The target is the reductase assembly protein from Thermoproteus.

Target sequence: MLLQLSKQISFFRAVLYDFLSSVFIYPYRLSDFQELVASKLEAVEAARKALARIYDFKHLDALVDLAKKVDDYDDLTPIEVDLTRIDYAVPPFEGYLHTGYLDLSVEEAVKKFYAEYGAGFEKGFRDLRADHIAVELAFMSYLAFKEQEADDPFKYLEGESRFLTNHLLTWVPVFVRRALKQASTEYVRKALLFTREFLNQDRDIIEIIMSEDEDSQ

Starting binder: MKKKSFIKKIAKIIKEVVKSEVKEELKKFYELIENGKYVFKPGGVFYFPDDTNSKKTKKIYKKFLKKLKKR

Predicted starting complex, target first:
Amino acid sequence: MLLQLSKQISFFRAVLYDFLSSVFIYPYRLSDFQELVASKLEAVEAARKALARIYDFKHLDALVDLAKKVDDYDDLTPIEVDLTRIDYAVPPFEGYLHTGYLDLSVEEAVKKFYAEYGAGFEKGFRDLRADHIAVELAFMSYLAFKEQEADDPFKYLEGESRFLTNHLLTWVPVFVRRALKQASTEYVRKALLFTREFLNQDRDIIEIIMSEDEDSQ
Amino acid sequence: MKKKSFIKKIAKIIKEVVKSEVKEELKKFYELIENGKYVFKPGGVFYFPDDTNSKKTKKIYKKFLKKLKKR
């Protein structure tokens, strides 16, 4: 049954969403980049290899290669400056992309979605609004991880589909388009391109999994 | 019509990938977890109880590791 096979894929999908979330959690010290990004590359390589026939990973491949080259502050500083500039020019929040300001009602809507699936913020997590791109990507990672361990994985797969369709994909493609006009490093360009492409492909793959399970009776 | 045929083609590829590609990479991935080289904690954002990463998760991974063994 394709739904049970999707649980095995969901391990790797959770890894990729975790990685993307970490890419967008800044500002960085060098040790933060190492802990949040560099330390995850081995797991990302496994996910890339496992899913390469299902997803197009050319931008992920480039992003991984660029992340491996970050050895010191001279390598990191241009990336950090780039992310900071983008943050001011195109604040990476669902509410902002919808309304032009940090919209409390959008933030409350995503918090309600998180609570529906039992997701609570980690103790010590601070200072990103619930509708920040990194938080929304981390929620997809949470859902995919819960899918792989769940007795009823369809609940989480449906949640992933709903969150992609009703939240992430309503604003992230526009965010990526605008942020690409500002981006000045290949690292950030590849992160933006991979984010957009992965979200679109993952929505399509989830829909295929759900459609095939319905047809199987 | 064409959409349903495309969906069936992609579903077939997913089944093939799980059969041949995912099993090998799952083994490598579980080894990373067993060795402590990867701890699943998405960006440090959402709460995951310690027992999620240890007791229940190890049990699930051990079952998958056994199923990945040939024979």

All structures and binding outcomes here are computed predictions; none has been measured.

## Mutant 1

Binder E25, in the first helix, lies against target F12, K49 and A50, while binder loop residue F48 meets target Y142 and F145. What does E25→K + F48→Y do?

Result: Predicted affinity falls, and the binder cannot be placed reliably. Lysine may be repelled by target K49, although the tyrosine could also contribute. The starting binder remains the reference, the best design so far.

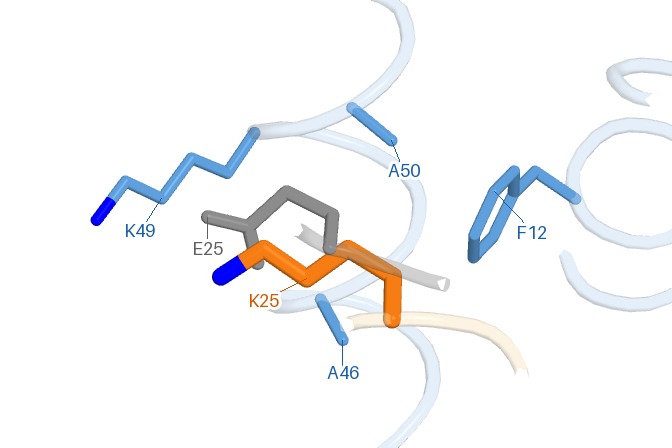
E25→K near target F12, K49 and A50, with the old side chain gray, the new one orange and target residues blue. These views use one predicted model apiece and draw its polar contacts as dashes; the text follows the consensus of the predictions, so the two can differ.

## Mutant 2

Binder A11 grazes target L2, I208 and E212, and binder L26 touches target F11 and F12. Binder Y38 meets target V15, K40 and A43 and hydrogen-bonds to D18. How does A11→E + L26→F + Y38→V fare?

Result: Predicted affinity rises, and this becomes the reference. E11 rests against target L2, though near the like-charged E212. F26 keeps both aromatic partners, while V38 only brushes target E42. A ring among target rings may outweigh the lost tyrosine contacts, but no replacement is tested alone.

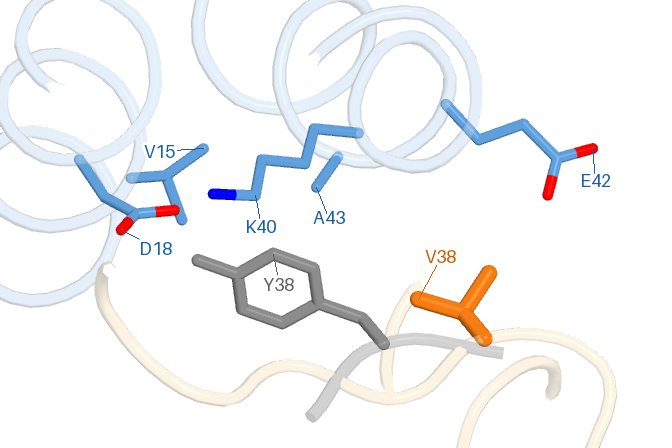
Y38→V with target V15, D18, K40, E42 and A43.

## Mutant 3

Binder I10 touches target I208, and binder F40 meets target F11, V15, D18 and F145. Binder Y47 contacts target E122 and shares a backbone hydrogen bond with G120. What follows from I10→L + F40→A + Y47→R?

Result: Predicted affinity is about unchanged, and the reference stays. L10 still reaches target I208, A40 has no steady partner, and R47 only skims target G120. The lost contacts do not explain so little change.

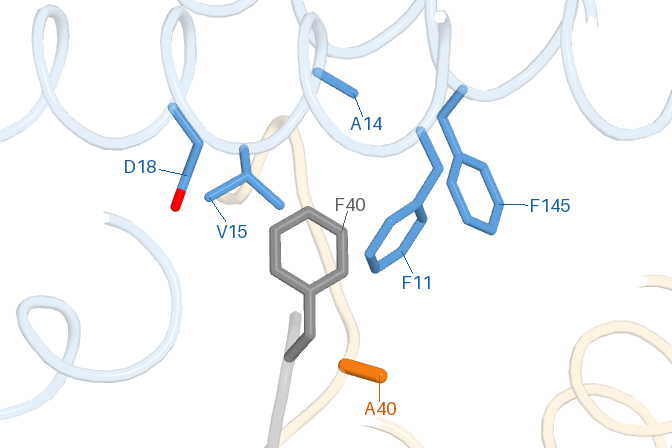
F40→A with target F11, V15, D18 and F145.

## Mutant 4

Binder E21 touches target A50 and forms a salt bridge with R53. In the binder's second helix, Y61 meets target F11. What is the effect of E21→A + Y61→T?

Result: The pair is expected to reduce affinity and yields no dependable binding geometry. Shortening these side chains may sacrifice the charge pair, the aromatic contact or both.

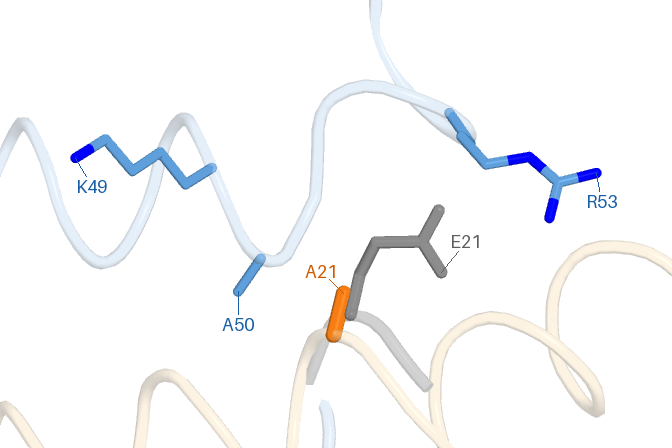
E21→A with target K49, A50 and R53.

## Mutant 5

Binder K4 grazes target D215, binder E16 pairs with the charge of target R53, and binder Y61 touches target F11. What happens with K4→L + E16→D + Y61→K?

Result: Predicted affinity falls sharply, leaving the new contacts uncertain. Aspartate has less reach than glutamate, and lysine is a poor substitute for a ring. A second loss involving Y61 suggests, without proving, that its ring matters.

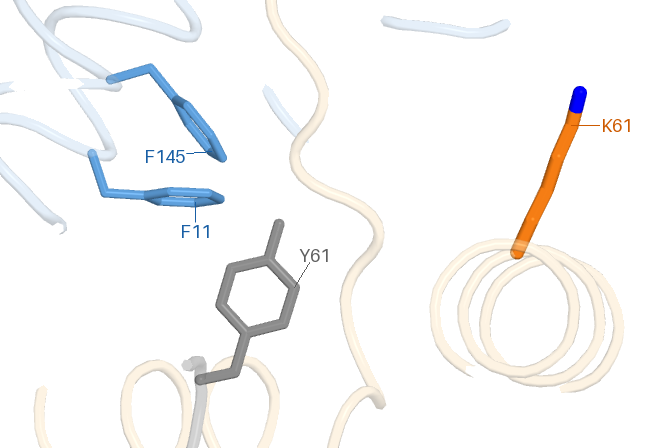
Y61→K overlaid on the reference pose, with target F11 and F145.

## Mutant 6

V22, in the binder's first helix, sits against target F12. How does V22→Y compare?

Result: This replacement alone is expected to reduce affinity greatly, and no reliable complex emerges. The space between the helix and the target probably fits valine but not a bulky tyrosine.

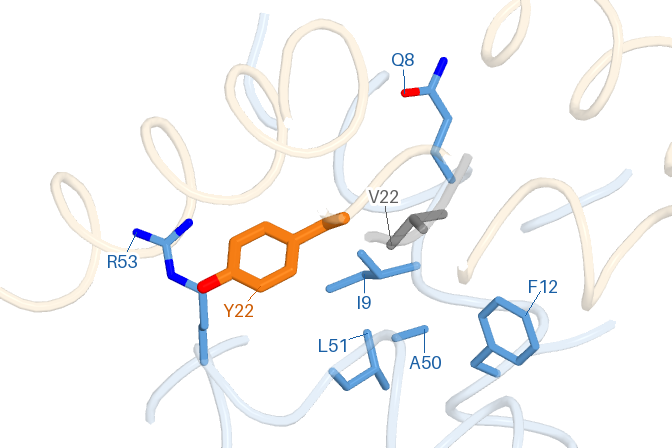
V22→Y overlaid on the reference pose, with target Q8, I9, F12 and A50.

## Mutant 7

Binder F26 meets target F11 and F12, binder P42 brushes target D18 and S141, and binder F64 touches target Q8 and Q148. What does F26→P + P42→M + F64→Y do?

Result: Predicted affinity falls steeply, with the binder's position unresolved. Proline removes an aromatic face and tends to disrupt helices, making it a plausible cause, though the other replacements may share the blame.

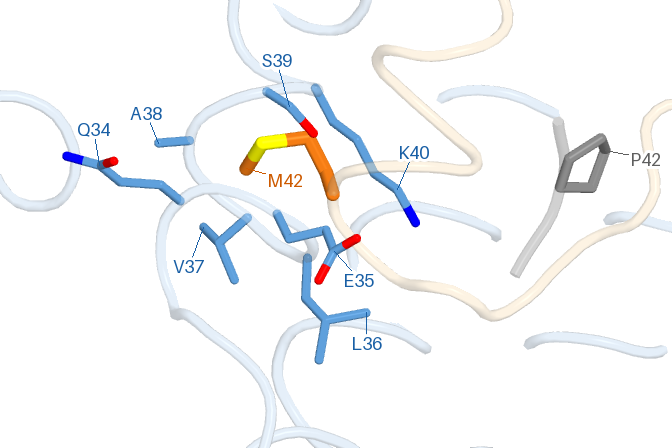
P42→M overlaid on the reference pose, with target E35, L36 and K40.

## Mutant 8

Binder E25 still lies against target F12, K49 and A50. What comes of E25→M?

Result: A large fall in predicted affinity follows, without a trustworthy pose. Methionine offers a flexible nonpolar chain but no charge. Together with the lysine mutant, this suggests that negative charge near target K49 matters.

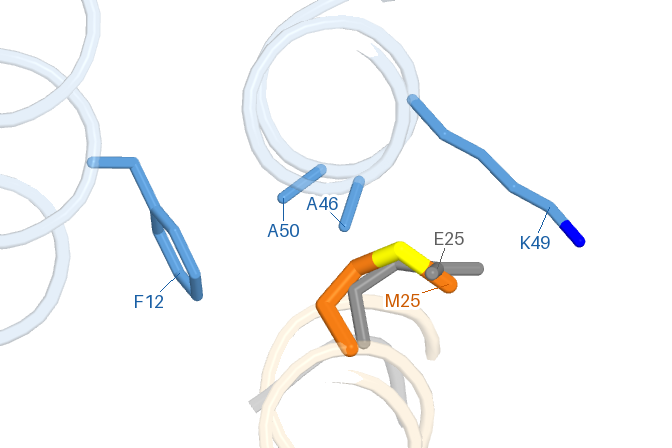
E25→M with target F12, A46, K49 and A50.

## Mutant 9

The backbone of binder G43 hydrogen-bonds to target D18, and binder E25 adjoins target F12, K49 and A50. How does E25→W + G43→D fare?

Result: The combination is expected to reduce affinity severely, and its contacts cannot be assigned. Losing E25 may suffice, while the new aspartate could also repel target D18.

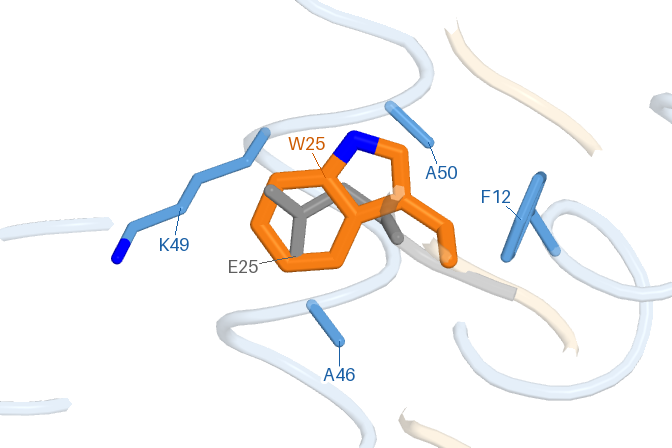
E25→W with target F12, A46, K49 and A50.

## Mutant 10

Binder G43 bonds through its backbone to target D18, while binder K67, in the second helix, sits near the like-charged target K7. What follows from G43→A + K67→F?

Result: The pair is expected to enhance affinity and is carried into the new reference. A43 keeps the bond to target D18, adds one to S141, and touches S141 and Y142. F67 lies along target K7 and Q8. Filling a small gap and relieving repulsion may both help, but their shares are unknown.

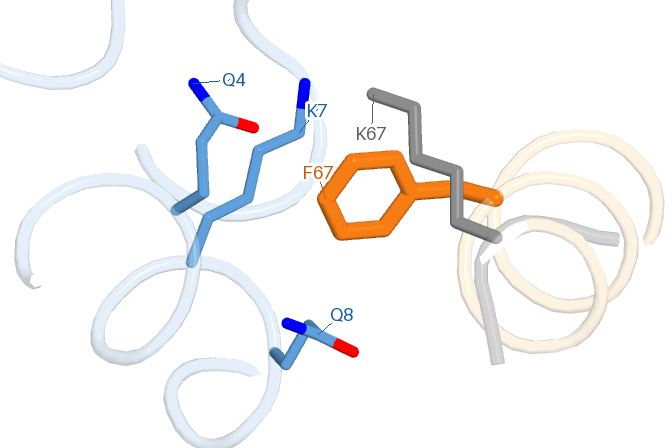
K67→F with target Q4, K7 and Q8.

## Mutant 11

Binder V17 touches target R53 and I54, binder V18 meets target L5 and Q8, and binder F40 contacts target F11, V15 and A43. What happens with V17→A + V18→W + F40→L?

Result: Predicted affinity falls greatly, and no arrangement is convincing. Since an earlier mutant tolerates losing the F40 ring, the valine replacements are likelier causes: alanine may leave a gap, and tryptophan may crowd the target.

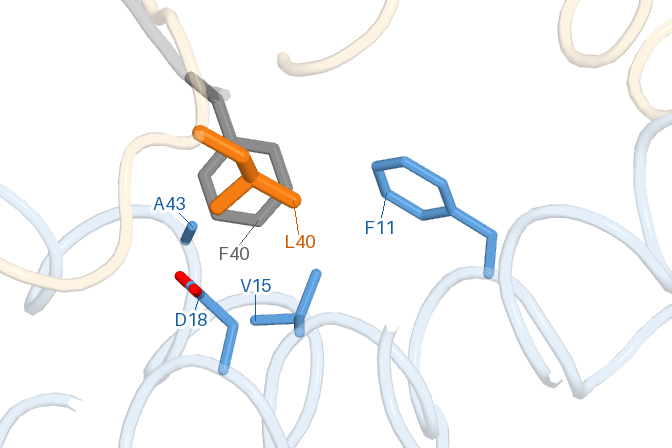
F40→L overlaid on the reference pose, with target F11, V15, D18 and A43.

## Mutant 12

Binder K15 rests against target L5, binder V17 against target R53 and I54, and binder F67 against target K7 and Q8. What is the effect of K15→Y + V17→Y + F67→A?

Result: These replacements are expected to reduce affinity sharply, with no reliable placement. Tyrosine may be too large at position 17, and alanine removes the ring at 67, but neither effect is isolated.

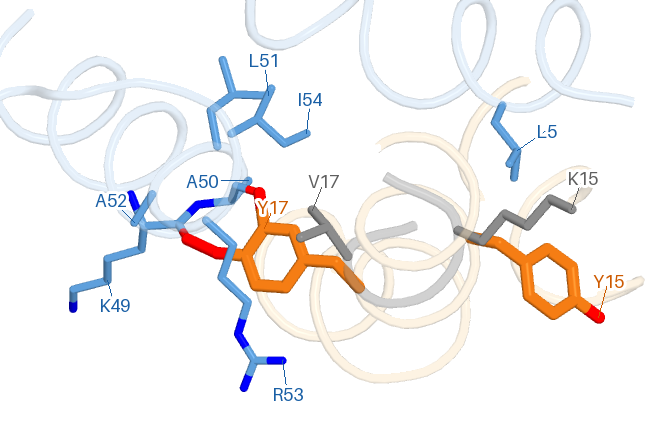
V17→Y + K15→Y with target L5, A50, R53 and I54.

## Mutant 13

Binder V17 meets target R53 and I54, binder K41 skims target D18 and E122, and binder F64 touches target Q8, F11 and Q148. How does V17→I + K41→N + F64→Y compare?

Result: Predicted affinity falls far below the reference, and the geometry is uncertain. Positions 17 and 64 gain only a carbon and a hydroxyl, respectively, so either may be tightly constrained. Losing the lysine could matter too.

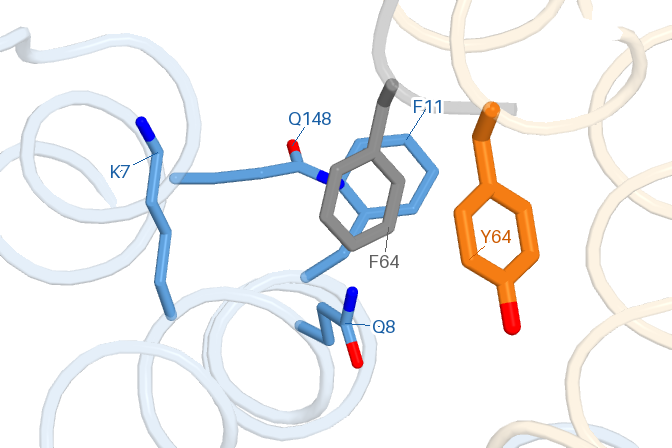
F64→Y with target K7, Q8, F11 and Q148.

## Mutant 14

M1, at the binder's amino terminus, makes no lasting contact with the target. What does M1→G do?

Result: Predicted affinity rises greatly, making this the reference. G1 has no steady partner either. Elsewhere, binder F40, Y47 and F48 gain contacts with target F145, G120 and K146, respectively, while binder Y61 loses target F145. The loop may sit better, but local contacts do not explain why.

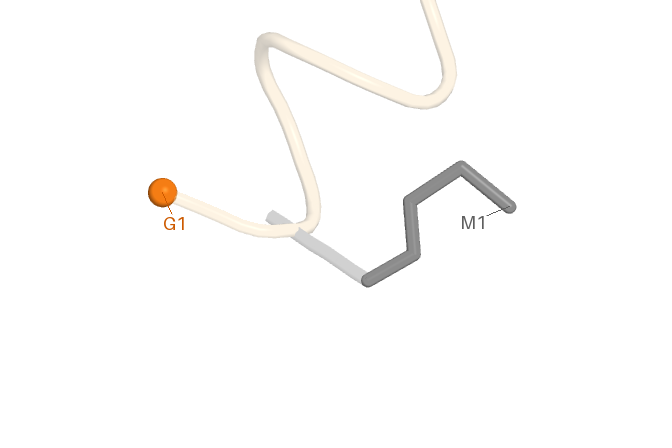
M1→G with the old binder overlaid on the new pose and no target residue near enough to draw.

## Mutant 15

Binder P42 grazes target D18 and K40, binder G44 brushes target E122 and F125, and binder K56 has no steady partner. What comes of P42→M + G44→E + K56→Q?

Result: A steep fall in predicted affinity accompanies an unresolved pose. Proline and glycine may set the loop's shape despite their light contacts, and glutamate could repel target E122.

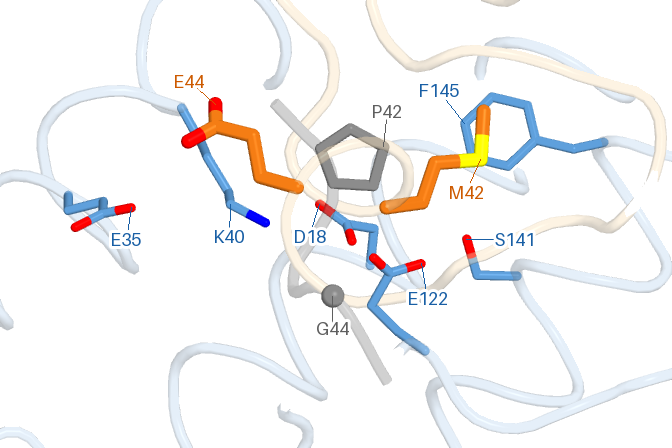
P42→M + G44→E overlaid on the reference pose, with target D18, K40 and E122.

## Mutant 16

Binder K2 lacks a steady partner, binder I14 meets target L5, I54 and I205, and binder F64 touches target K7, Q8, F11 and Q148. How does K2→L + I14→L + F64→M fare?

Result: The set is expected to reduce affinity greatly. L2 of the binder stays unengaged, L14 loses target I205, and M64 keeps only target Q8. The loop contacts gained with G1 also disappear. Side-chain shape, beyond hydrophobicity, probably matters at 14, 64 or both.

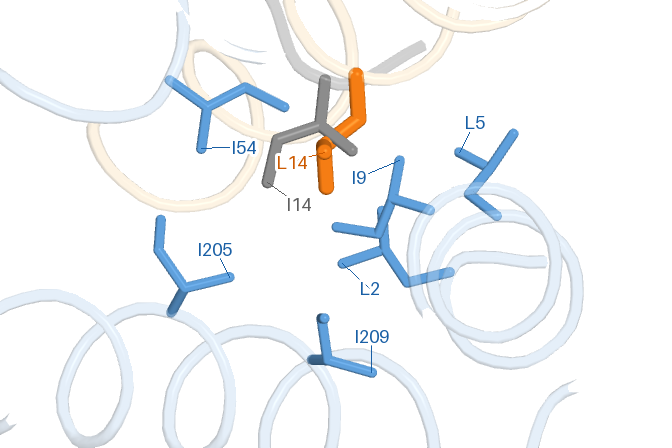
I14→L with target L5, I54 and I205.

## Mutant 17

Binder I7 touches target I208, binder E11 meets target L2, and binder V18 lies against target L5 and Q8. What follows from I7→A + E11→K + V18→I?

Result: Predicted affinity falls sharply. All three positions keep their partners, with K11 adding target I208 and I18 adding target I9. However, binder I14, F40 and Y47 lose packing against target L5, A43 and G120, respectively. The binder may shift, though the contacts explain the size of the loss poorly.

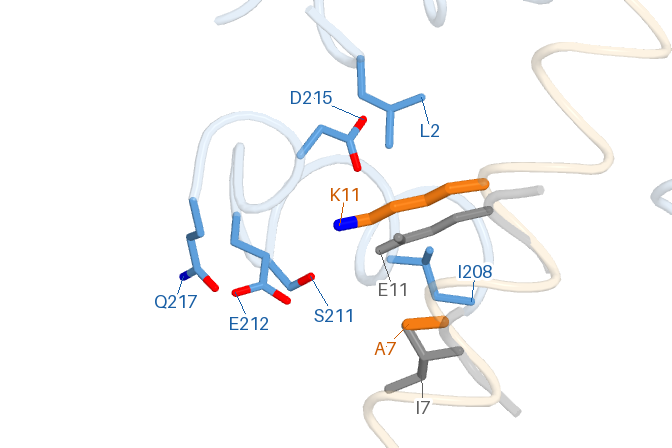
E11→K + I7→A with target L2, I208 and E212.

## Mutant 18

Binder K27 has no lasting contact, and binder L32 grazes target E42. Binder V45 nestles among target F121, F125, V135 and A138, with a backbone hydrogen bond to E122. What does K27→L + L32→K + V45→I do?

Result: This mutant is expected to reduce affinity greatly, although K32 forms a salt bridge with target E42 and I45 keeps valine's partners. L27 remains unengaged. Binder F46, F48 and F64 lose target Y142, E149 and K7, respectively, so the larger isoleucine may displace the loop, though it is not tested alone.

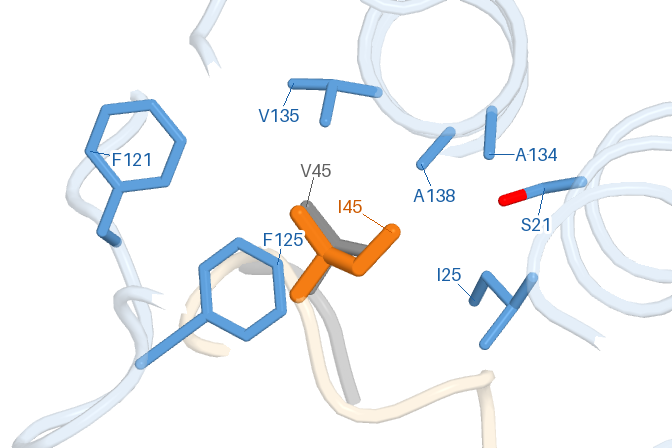
V45→I with target F121, F125, V135 and A138.

## What the predictions favor

The best design is mutant 14, with predicted affinity far above the start. It carries M1→G + A11→E + L26→F + Y38→V + G43→A + K67→F.

Final binder: GKKKSFIKKIEKIIKEVVKSEVKEEFKKFYELIENGKVVFKPAGVFYFPDDTNSKKTKKIYKKFLKFLKKR

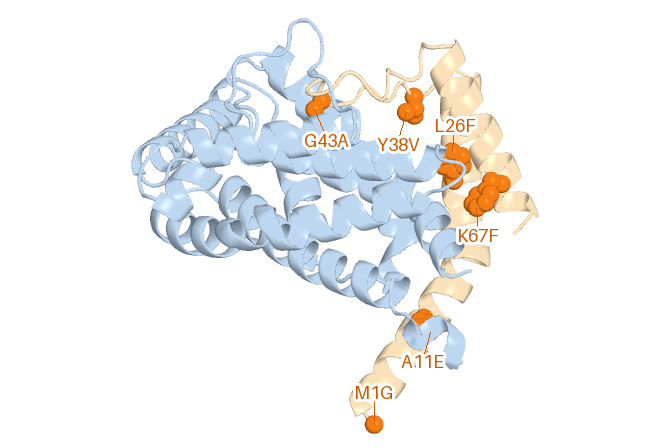
The final complex, with the target pale blue, the binder pale orange and changed side chains as orange spheres.

Along the binder's first helix, the predictions favor closely fitted nonpolar side chains: I14, V17, V18 and V22 against the target surface around L5, I54 and F12, and F26 and F29 beside target F11. Binder glutamates border this strip, with E16 and E21 near target R53 and E25 near target K49.

In the binder's loop, they favor keeping P42 and G44, with a small residue at 43 bonding to target D18. Binder V45, F46 and F48 cover the hydrophobic patch around target F121, V135, Y142 and F145, while backbone bonds join binder 45 and 47 to target E122 and G120. In the second helix, rings at 61, 64 and 67 suit the surface around target K7, Q8 and F11. Glycine is favored at the binder's first position, for unclear reasons.

The clearest things to avoid are a bulky ring at binder position 22 and loss of glutamate at 25. Combined replacements also caution against resizing the other interface valines, replacing Y61 or F64, and putting proline in the first helix.